Substitutions in a minibinder for a HIT domain-containing protein

The target is a HIT domain-containing protein from Candidatus Kerfeldbacteria.

Target sequence: MENCPYCQDATTPPPEQFYETKLFRVLVARNALVDGHVVIMPKAHEPHIQSFSLDQFEELSYLLKKVPFYAMRETSAPGYTLFMSDGTPEVSQVAHLQIHVLPRKYSDDSLQSIGEAVGKITFTLDDAKLATEVKEMKDLMQLPQDTPANS

Starting binder: DDEELELEKFEELLKNILVMAGDDEVSREIIEKAKRVLPELKENGINSFKLFISVFYEGDKQYVSLAIVDPNGKVNEFNYELR

A model of the two together, with the target as the first chain:
Amino acid sequence: MENCPYCQDATTPPPEQFYETKLFRVLVARNALVDGHVVIMPKAHEPHIQSFSLDQFEELSYLLKKVPFYAMRETSAPGYTLFMSDGTPEVSQVAHLQIHVLPRKYSDDSLQSIGEAVGKITFTLDDAKLATEVKEMKDLMQLPQDTPANS
Amino acid sequence: DDEELELEKFEELLKNILVMAGDDEVSREIIEKAKRVLPELKENGINSFKLFISVFYEGDKQYVSLAIVDPNGKVNEFNYELR
Repeated sequence: MENCPYCQDATTPPPEQFYETKLFRVLVARNALVDGHVVIMPKAHEPHIQSFSLDQFEELSYLLKKVPFYAMRETSAPGYTLFMSDGTPEVSQVAHLQIHVLPRKYSDDSLQSIGEAVGKITFTLDDAKLATEVKEMKDLMQLPQDTPANS
Repeated sequence: DDEELELEKFEELLKNILVMAGDDEVSREIIEKAKRVLPELKENGINSFKLFISVFYEGDKQYVSLAIVDPNGKVNEFNYELR
């Protein structure tokens, strides 16, 4: 879609991108709700999760096993929240589906409180901090999930 | 029909997310309960929703919360302890 910023320039990845598959991009959230906030989105303009092809669902399954693991590892978080808005955007947002991965530090946080906060940006990364975070996530994503460490 | 296909795709999404939790019986219960929410939304003329799935780890235990929130703020919430 020409008016969708997430559909533009398929040949040059955005500076927020740290990983991609054939059908998806994975990005650091520049306007973050929580430390370590990342986003999984299809390369195609898909407004509804139900319209994903079988190949898209297979790649998403792979990413959902991998991306939250590394986001938690980077932040030392004991958990995560996946969030998405499925359907027609009502107030402002582009209808290009985004699956937010939010590392979480409290098991007792209300899901409704997260829903209220999704419309409010907690902080914005400047270009230098963004580049640093992208590089760190790129490095982490290349490690096997069971890679031996200096532990 | 189109509604059955949409429910099957929603079920596949939830299975893919909840496979990380590891307990097929509890995951099956979560999926079946969540699947009933979508027909109710459509019956009431509601065709969008927000989906939240939280997973927390504490020792050998996993805790999973799933919430579906409609545009009016109504919350359908399900909370499970997995092993």

All structures and outcomes here are computer predictions of binding, not measurements.

Step 1. How does S54A + S65E + A67T compare with the starting binder, our initial reference? Binder Ser54 hydrogen-bonds to target Thr81, while Ser65 and Ala67 rest against target Leu111.

Result: It ranks worse. Ala54 cannot make the hydrogen bond, Thr67 loses steady contact, and Glu65 puts a charge beside the nonpolar Leu111. Any of these could contribute.

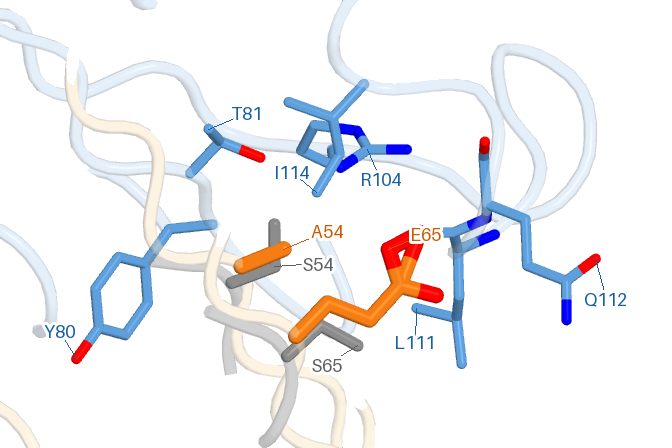
S54A and S65E near target Thr81 and Leu111, with old side chains gray, new ones orange and target residues blue. The close-ups each come from a single predicted structure, whose polar contacts are dashed; some don't hold up in repeat predictions, and the text doesn't count them.

Step 2. What does S48T + F56L do? Binder Ser48 touches target Gly87, and Phe56 lies against target Gly79, Arg104, Tyr106 and Ser107.

Result: The ranking is essentially unchanged, so the reference stays. Thr48 adds a hydrogen bond to the backbone of target Asp86, and Leu56 meets target Pro78 and Tyr106. An aromatic ring seems dispensable at 56.

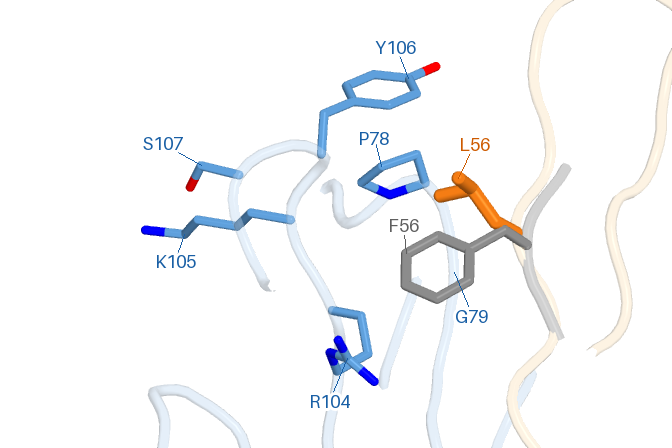
F56L beside target Pro78, Arg104 and Tyr106.

Step 3. How does F49M + I53R + Y57D fare? These positions in the binder's first strand make backbone hydrogen bonds to target Asp86, Leu82 and Pro78, respectively. Phe49 also packs against Asp86, and Tyr57 against target Met72.

Result: It ranks far worse, with no reliable placement on the target. Losing two rings and adding two charges may disrupt the strand pairing, but there are no dependable contacts to confirm this.

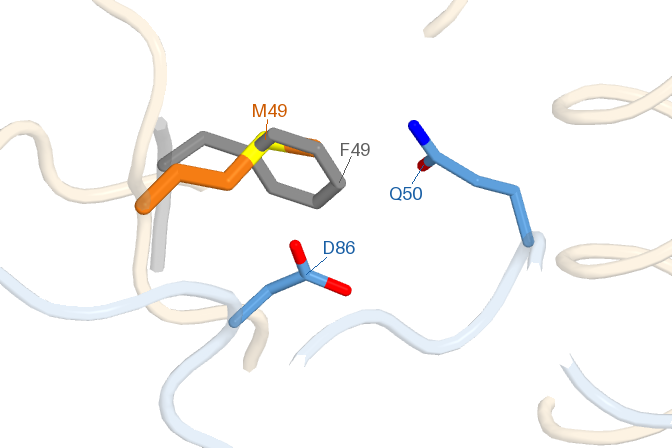
F49M with target Gln50 and Asp86.

Step 4. What follows from L51F + Y57G? Binder Leu51 packs against target Met84 and pairs with its backbone, and Tyr57 touches target Met72.

Result: The design ranks far worse. Both positions keep their backbone bonds, and Phe51 still meets Met84, but Gly57 loses Met72. Flexible glycine may weaken the strand, or phenylalanine may be too bulky at 51.

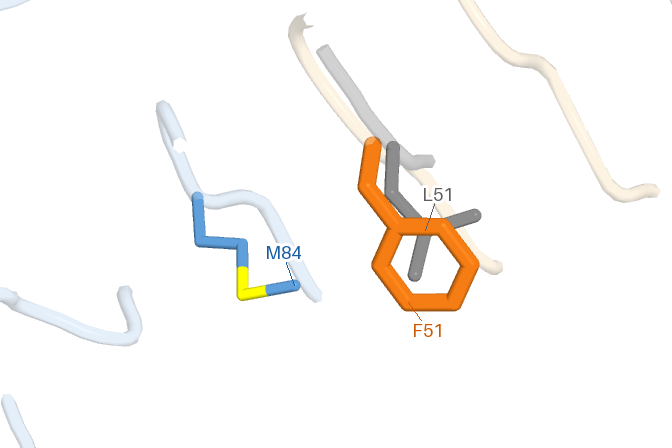
L51F next to target Met84.

Step 5. Where does N16Y + L51V rank? Asn16, on the binder's first helix, touches target Ser61, and Leu51 touches target Met84.

Result: Far worse than the reference. Val51 keeps Met84 and Tyr16 adds target Phe57, but binder Glu6, Lys9 and Phe49 lose packing against target Gln50, Phe57 and Asp86, respectively. The large tyrosine may push the helix out of place.

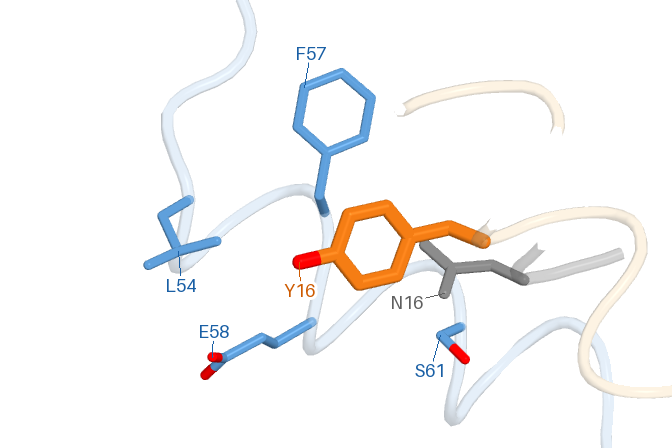
N16Y beside target Phe57 and Ser61.

Step 6. What happens with L13M + F49K + E77D? Binder Leu13 packs against target Ile49, Phe49 lies on target Asp86, and Glu77 only grazes target Leu111.

Result: It ranks far worse, and the predicted arrangement is too uncertain to read. As in step 3, the ring at 49 is gone, which suggests it matters, though neither step isolates it.

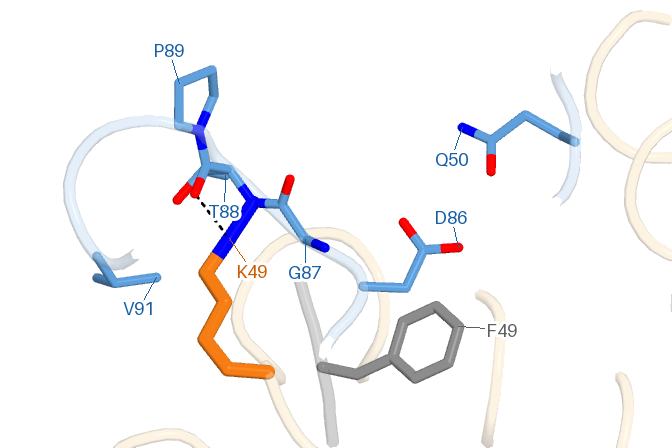
F49K near target Gln50, Asp86 and Gly87.

Step 7. How does I17K + I53K compare? Binder Ile17 sits against target Leu64 and Leu82, and Ile53 pairs with the backbone of Leu82.

Result: This pair ranks far worse. Lys53 keeps the pairing and touches Leu82, but Lys17 has no stable partner and binder Asn16 leaves target Ser61. Charged groups are probably costly to bury beside these leucines.

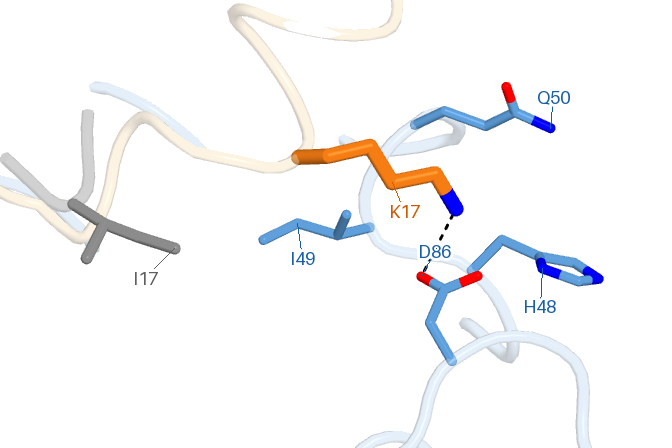
I17K with target His48, Ile49, Gln50 and Asp86, the old binder overlaid on the new pose.

Step 8. What is the effect of L51S + Y57W? Binder Leu51 contacts target Met84, and Tyr57 contacts target Met72.

Result: The design ranks worse. Trp57 keeps Met72 and adds target Gly79 and Tyr80, while Ser51 retains only its backbone bond. Losing nonpolar packing on Met84 plausibly outweighs anything the larger ring offers.

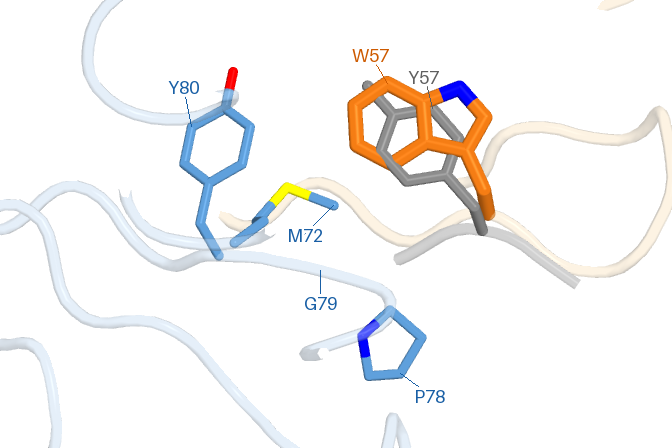
Y57W among target Met72, Pro78, Gly79 and Tyr80.

Step 9. How does I53V + S54T + V55I fare? Binder Ile53 and Val55 pair with the backbones of target Leu82 and Tyr80. Val55 also packs against Tyr80, and Ser54 hydrogen-bonds to target Thr81.

Result: It ranks better and becomes the reference. Those hydrogen bonds all survive. Binder Phe56 gains target Lys105, although Ile17 loses target Leu64 and Tyr57 loses target Met72. The contacts do not clearly explain the gain. Threonine keeps the hydroxyl and adds a beta branch, which favors strands, but the credit belongs to the trio.

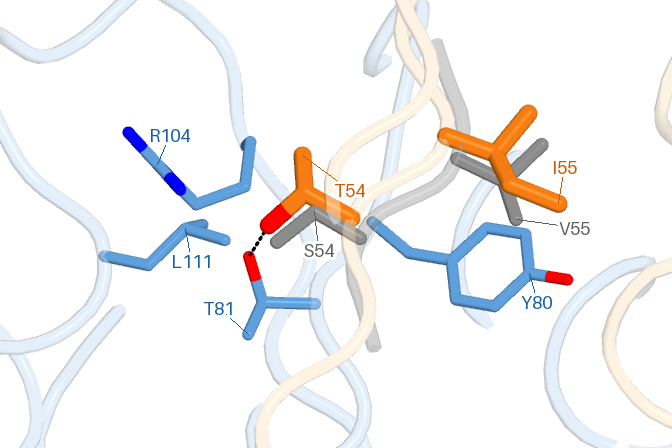
S54T and V55I opposite target Tyr80 and Thr81.

Step 10. What does K50T + L51V do to this reference? Binder Lys50 lies across target Phe83 and Ser85, and Leu51 meets target Met84.

Result: The pair ranks better and is carried forward as the reference. Thr50 keeps both neighbors and hydrogen-bonds to Ser85, and Val51 keeps Met84. Binder Asn16 gains target Leu60 and bonds to the backbone of target Ser61, while Val19 gains target Leu64. Compact, beta-branched residues may steady the strand and let the helix settle. L51V also appeared in step 5, casting more suspicion on Tyr16 there.

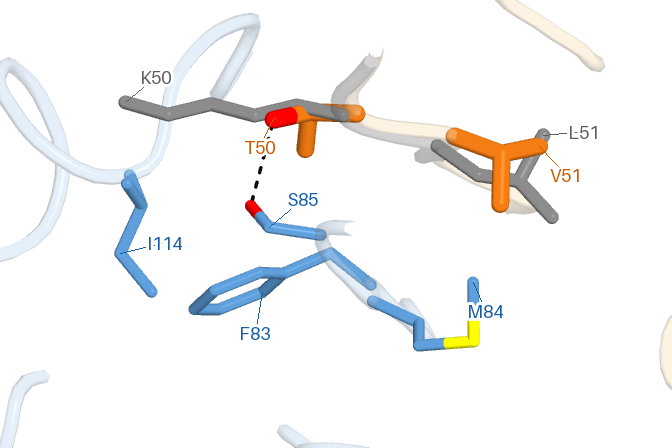
K50T and L51V along target Phe83, Met84 and Ser85.

Step 11. Where does V51L + F56M rank? Binder Val51 packs against target Met84, and Phe56 now touches target Pro78, Arg104, Lys105 and Tyr106.

Result: Worse than the reference. Met56 keeps Arg104 and Tyr106, but Leu51 no longer packs on Met84, and the recent gains at binder Asn16 and Val19 disappear. The longer leucine may seat the binder less well.

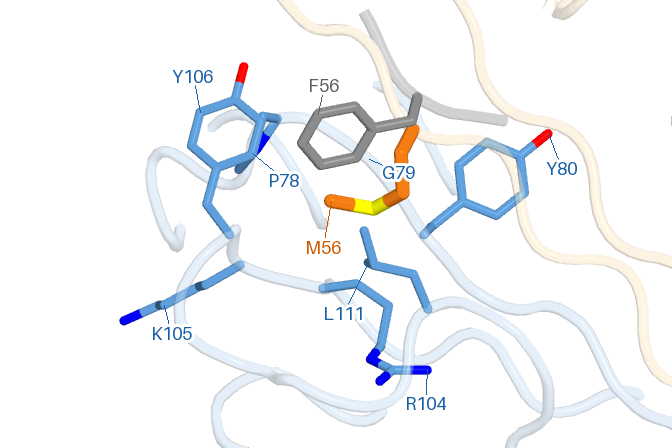
F56M near target Gly79, Arg104, Tyr106 and Leu111.

Step 12. What about V51L + F52I? Binder Val51 contacts target Met84, and its neighbor Phe52 rests on target Phe83.

Result: This ranks worse too. Ile52 keeps Phe83 and adds target Leu111, while the losses at binder positions 16, 19 and 51 recur. Their repetition points to the shared substitution, V51L.

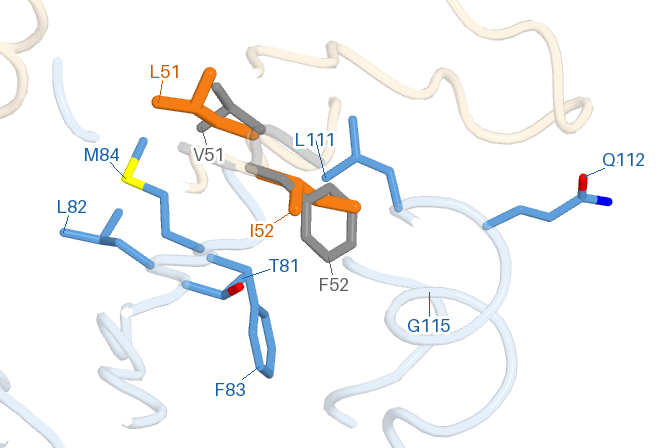
V51L and F52I by target Phe83, Met84 and Leu111.

Step 13. How does V19S + L38F + F56M compare? Val19, in the loop after the binder's first helix, touches target Leu64 and Lys65. Leu38, in the second helix, has no regular target partner, and Phe56 lies by target Arg104 and Tyr106.

Result: It ranks far worse. Ser19 only brushes Lys65, and binder Asn16 loses target Leu60. Met56 keeps Arg104 and Tyr106, and Phe38 stays off the interface. Lost nonpolar cover on Leu64 is a likely cause, though Phe38 could disturb the binder's fold.

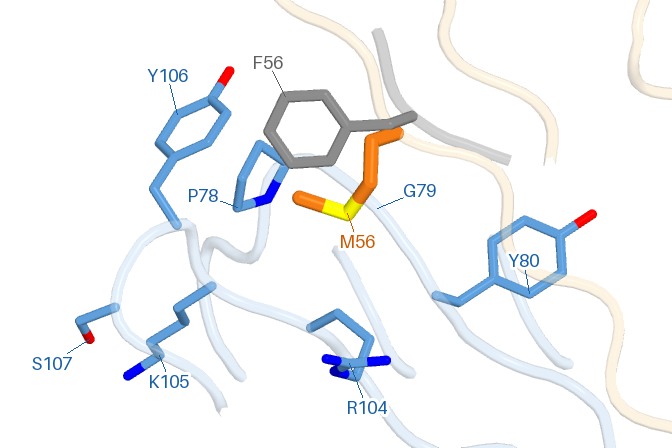
F56M beside target Gly79, Arg104 and Tyr106.

Step 14. What comes of E40K + F49Y? Binder Glu40, in the second helix, makes no lasting target contact, and Phe49 packs and pairs with target Asp86.

Result: The ranking holds level, and the reference is kept. Lys40 remains clear of the target, and Tyr49 reproduces the old contacts, probably because it preserves the ring.

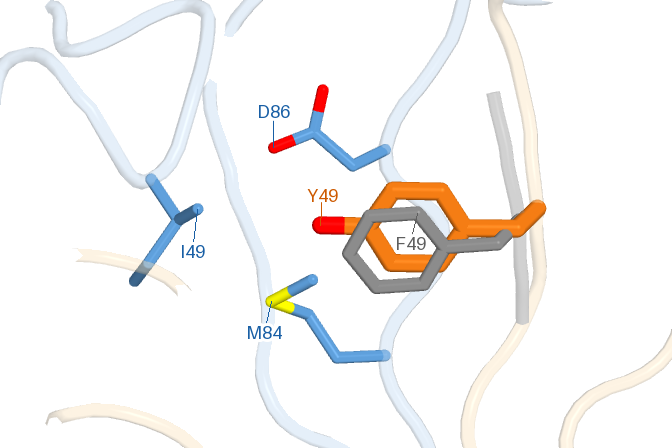
F49Y near target Ile49, Met84 and Asp86.

Step 15. How does M20T + F49Y + F56M fare? Binder Met20 touches target Lys65, Phe49 meets target Asp86, and Phe56 sits by target Pro78, Arg104 and Tyr106.

Result: It ranks about the same and is not adopted. Thr20 trades Lys65 for target Phe69 and a hydrogen bond to target Tyr80. Tyr49 and Met56 keep the partners just named. Methionine thus seems acceptable at 56, suggesting that its companions caused the declines in steps 11 and 13.

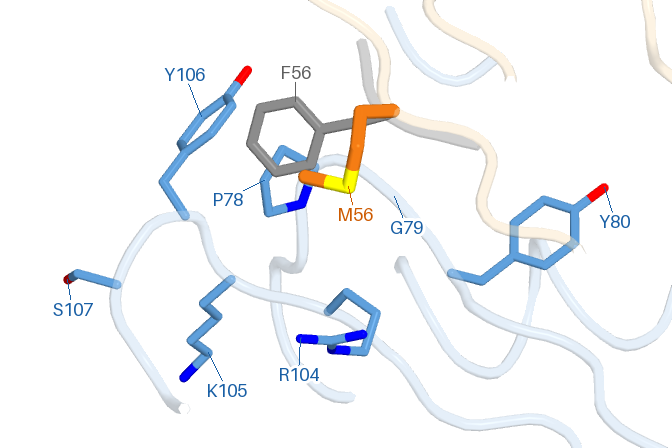
F56M with target Pro78, Gly79, Arg104 and Tyr106.

Step 16. What does N16A + F49Y + Y57F do? Binder Asn16 touches target Leu60 and hydrogen-bonds to target Ser61. Phe49 and Tyr57 pair with target Asp86 and Pro78.

Result: There is no real change in rank, so the reference stands. Ala16 touches both old neighbors without the hydrogen bond, Tyr49 keeps Asp86, and binder Phe57 packs against target Met72 and Tyr80. Modest size may matter more than polarity at 16.

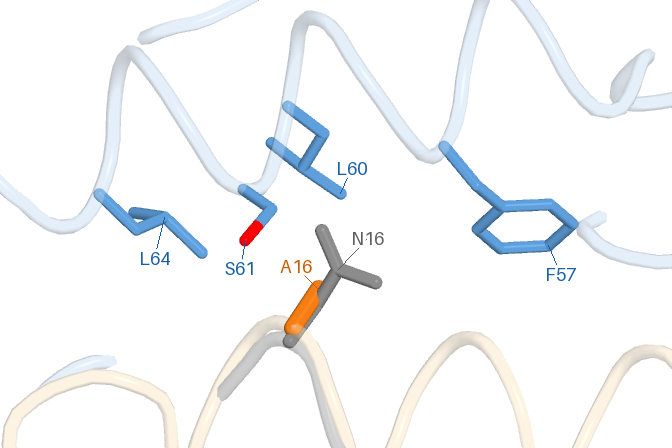
N16A facing target Leu60 and Ser61.

Step 17. Where does K42R + F52I rank? Binder Lys42, in the second helix, has no consistent target contact, and Phe52 lies on target Phe83.

Result: Level with the reference, which remains. Arg42 stays off the target, and Ile52 meets target Phe83 and Ile114. This apparent tolerance of isoleucine strengthens the case against V51L in step 12.

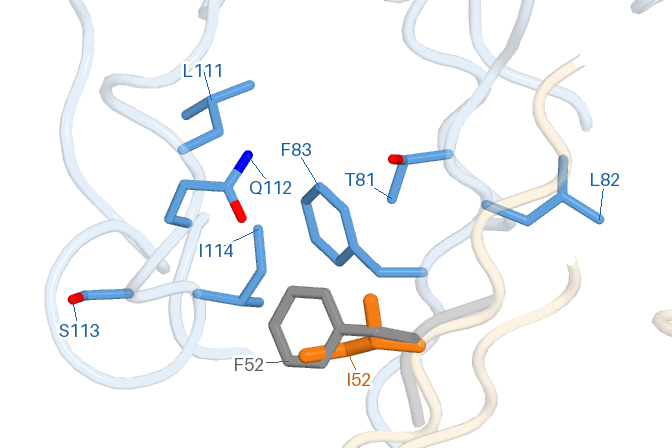
F52I near target Phe83 and Ile114.

Step 18. What happens with E12D + I17Y + Q62N? Binder Glu12 touches target Phe57, Ile17 touches target Leu82, and Gln62, in the second strand, has no steady partner.

Result: The design ranks far worse. Asp12 keeps Phe57, Asn62 stays clear, and Tyr17 reaches target Leu64, Leu82 and Ile99. The added contacts do not explain the decline. Tyrosine may crowd this nonpolar site or bury its hydroxyl, and aspartate may weaken the helix.

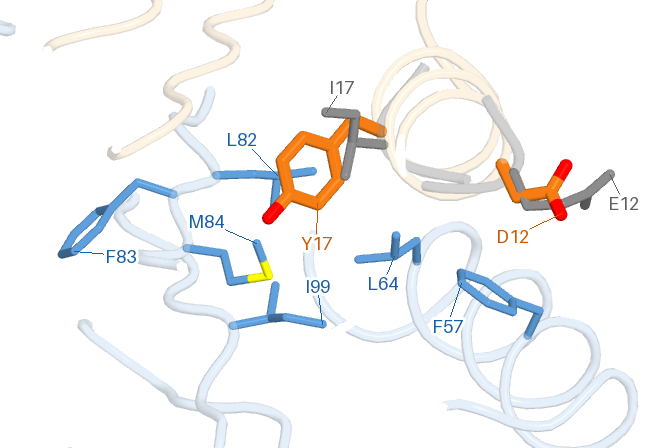
E12D and I17Y with target Phe57, Leu64, Leu82 and Ile99.

The best design overall comes from step 10 and carries K50T + L51V + I53V + S54T + V55I. It ranks far better than the start, with a confidently predicted interface.

Final binder: DDEELELEKFEELLKNILVMAGDDEVSREIIEKAKRVLPELKENGINSFTVFVTIFYEGDKQYVSLAIVDPNGKVNEFNYELR

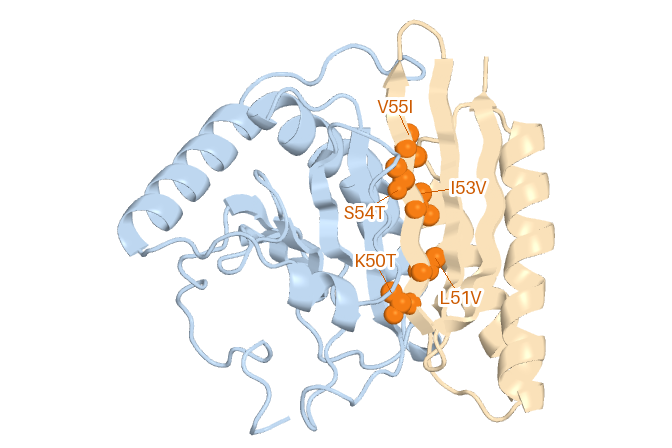
The whole final complex, with the target pale blue, the binder pale orange and the side chains that differ from the start as orange spheres.

The predictions favor a binder strand, positions 49 to 57, paired with the target backbone from Asp86 to Pro78 and rich in beta-branched residues. They favor threonines at 50 and 54, bonding to target Ser85 and Thr81, valine at 51 against target Met84, valine at 53 opposite target Leu82, and isoleucine at 55 on target Tyr80. Aromatic rings suit both ends, 49 and 57, while 52 and 56 accept other sizable nonpolar side chains.

The binder's first helix and following loop supply the rest, with Lys9 bonding to the backbone of target Gln50 and Leu13 on target Ile49. Here the predictions favor a small residue at 16 beside target Ser61, and aliphatic ones at 17 and 19 against target Leu82 and Leu64. Since substitutions came in groups, the cautions are inferences: avoid charges at 17 and 53, tyrosine at 16 or 17, serine at 19 or 51, side chains larger than valine at 51, and loss of the ring at 49 or 57.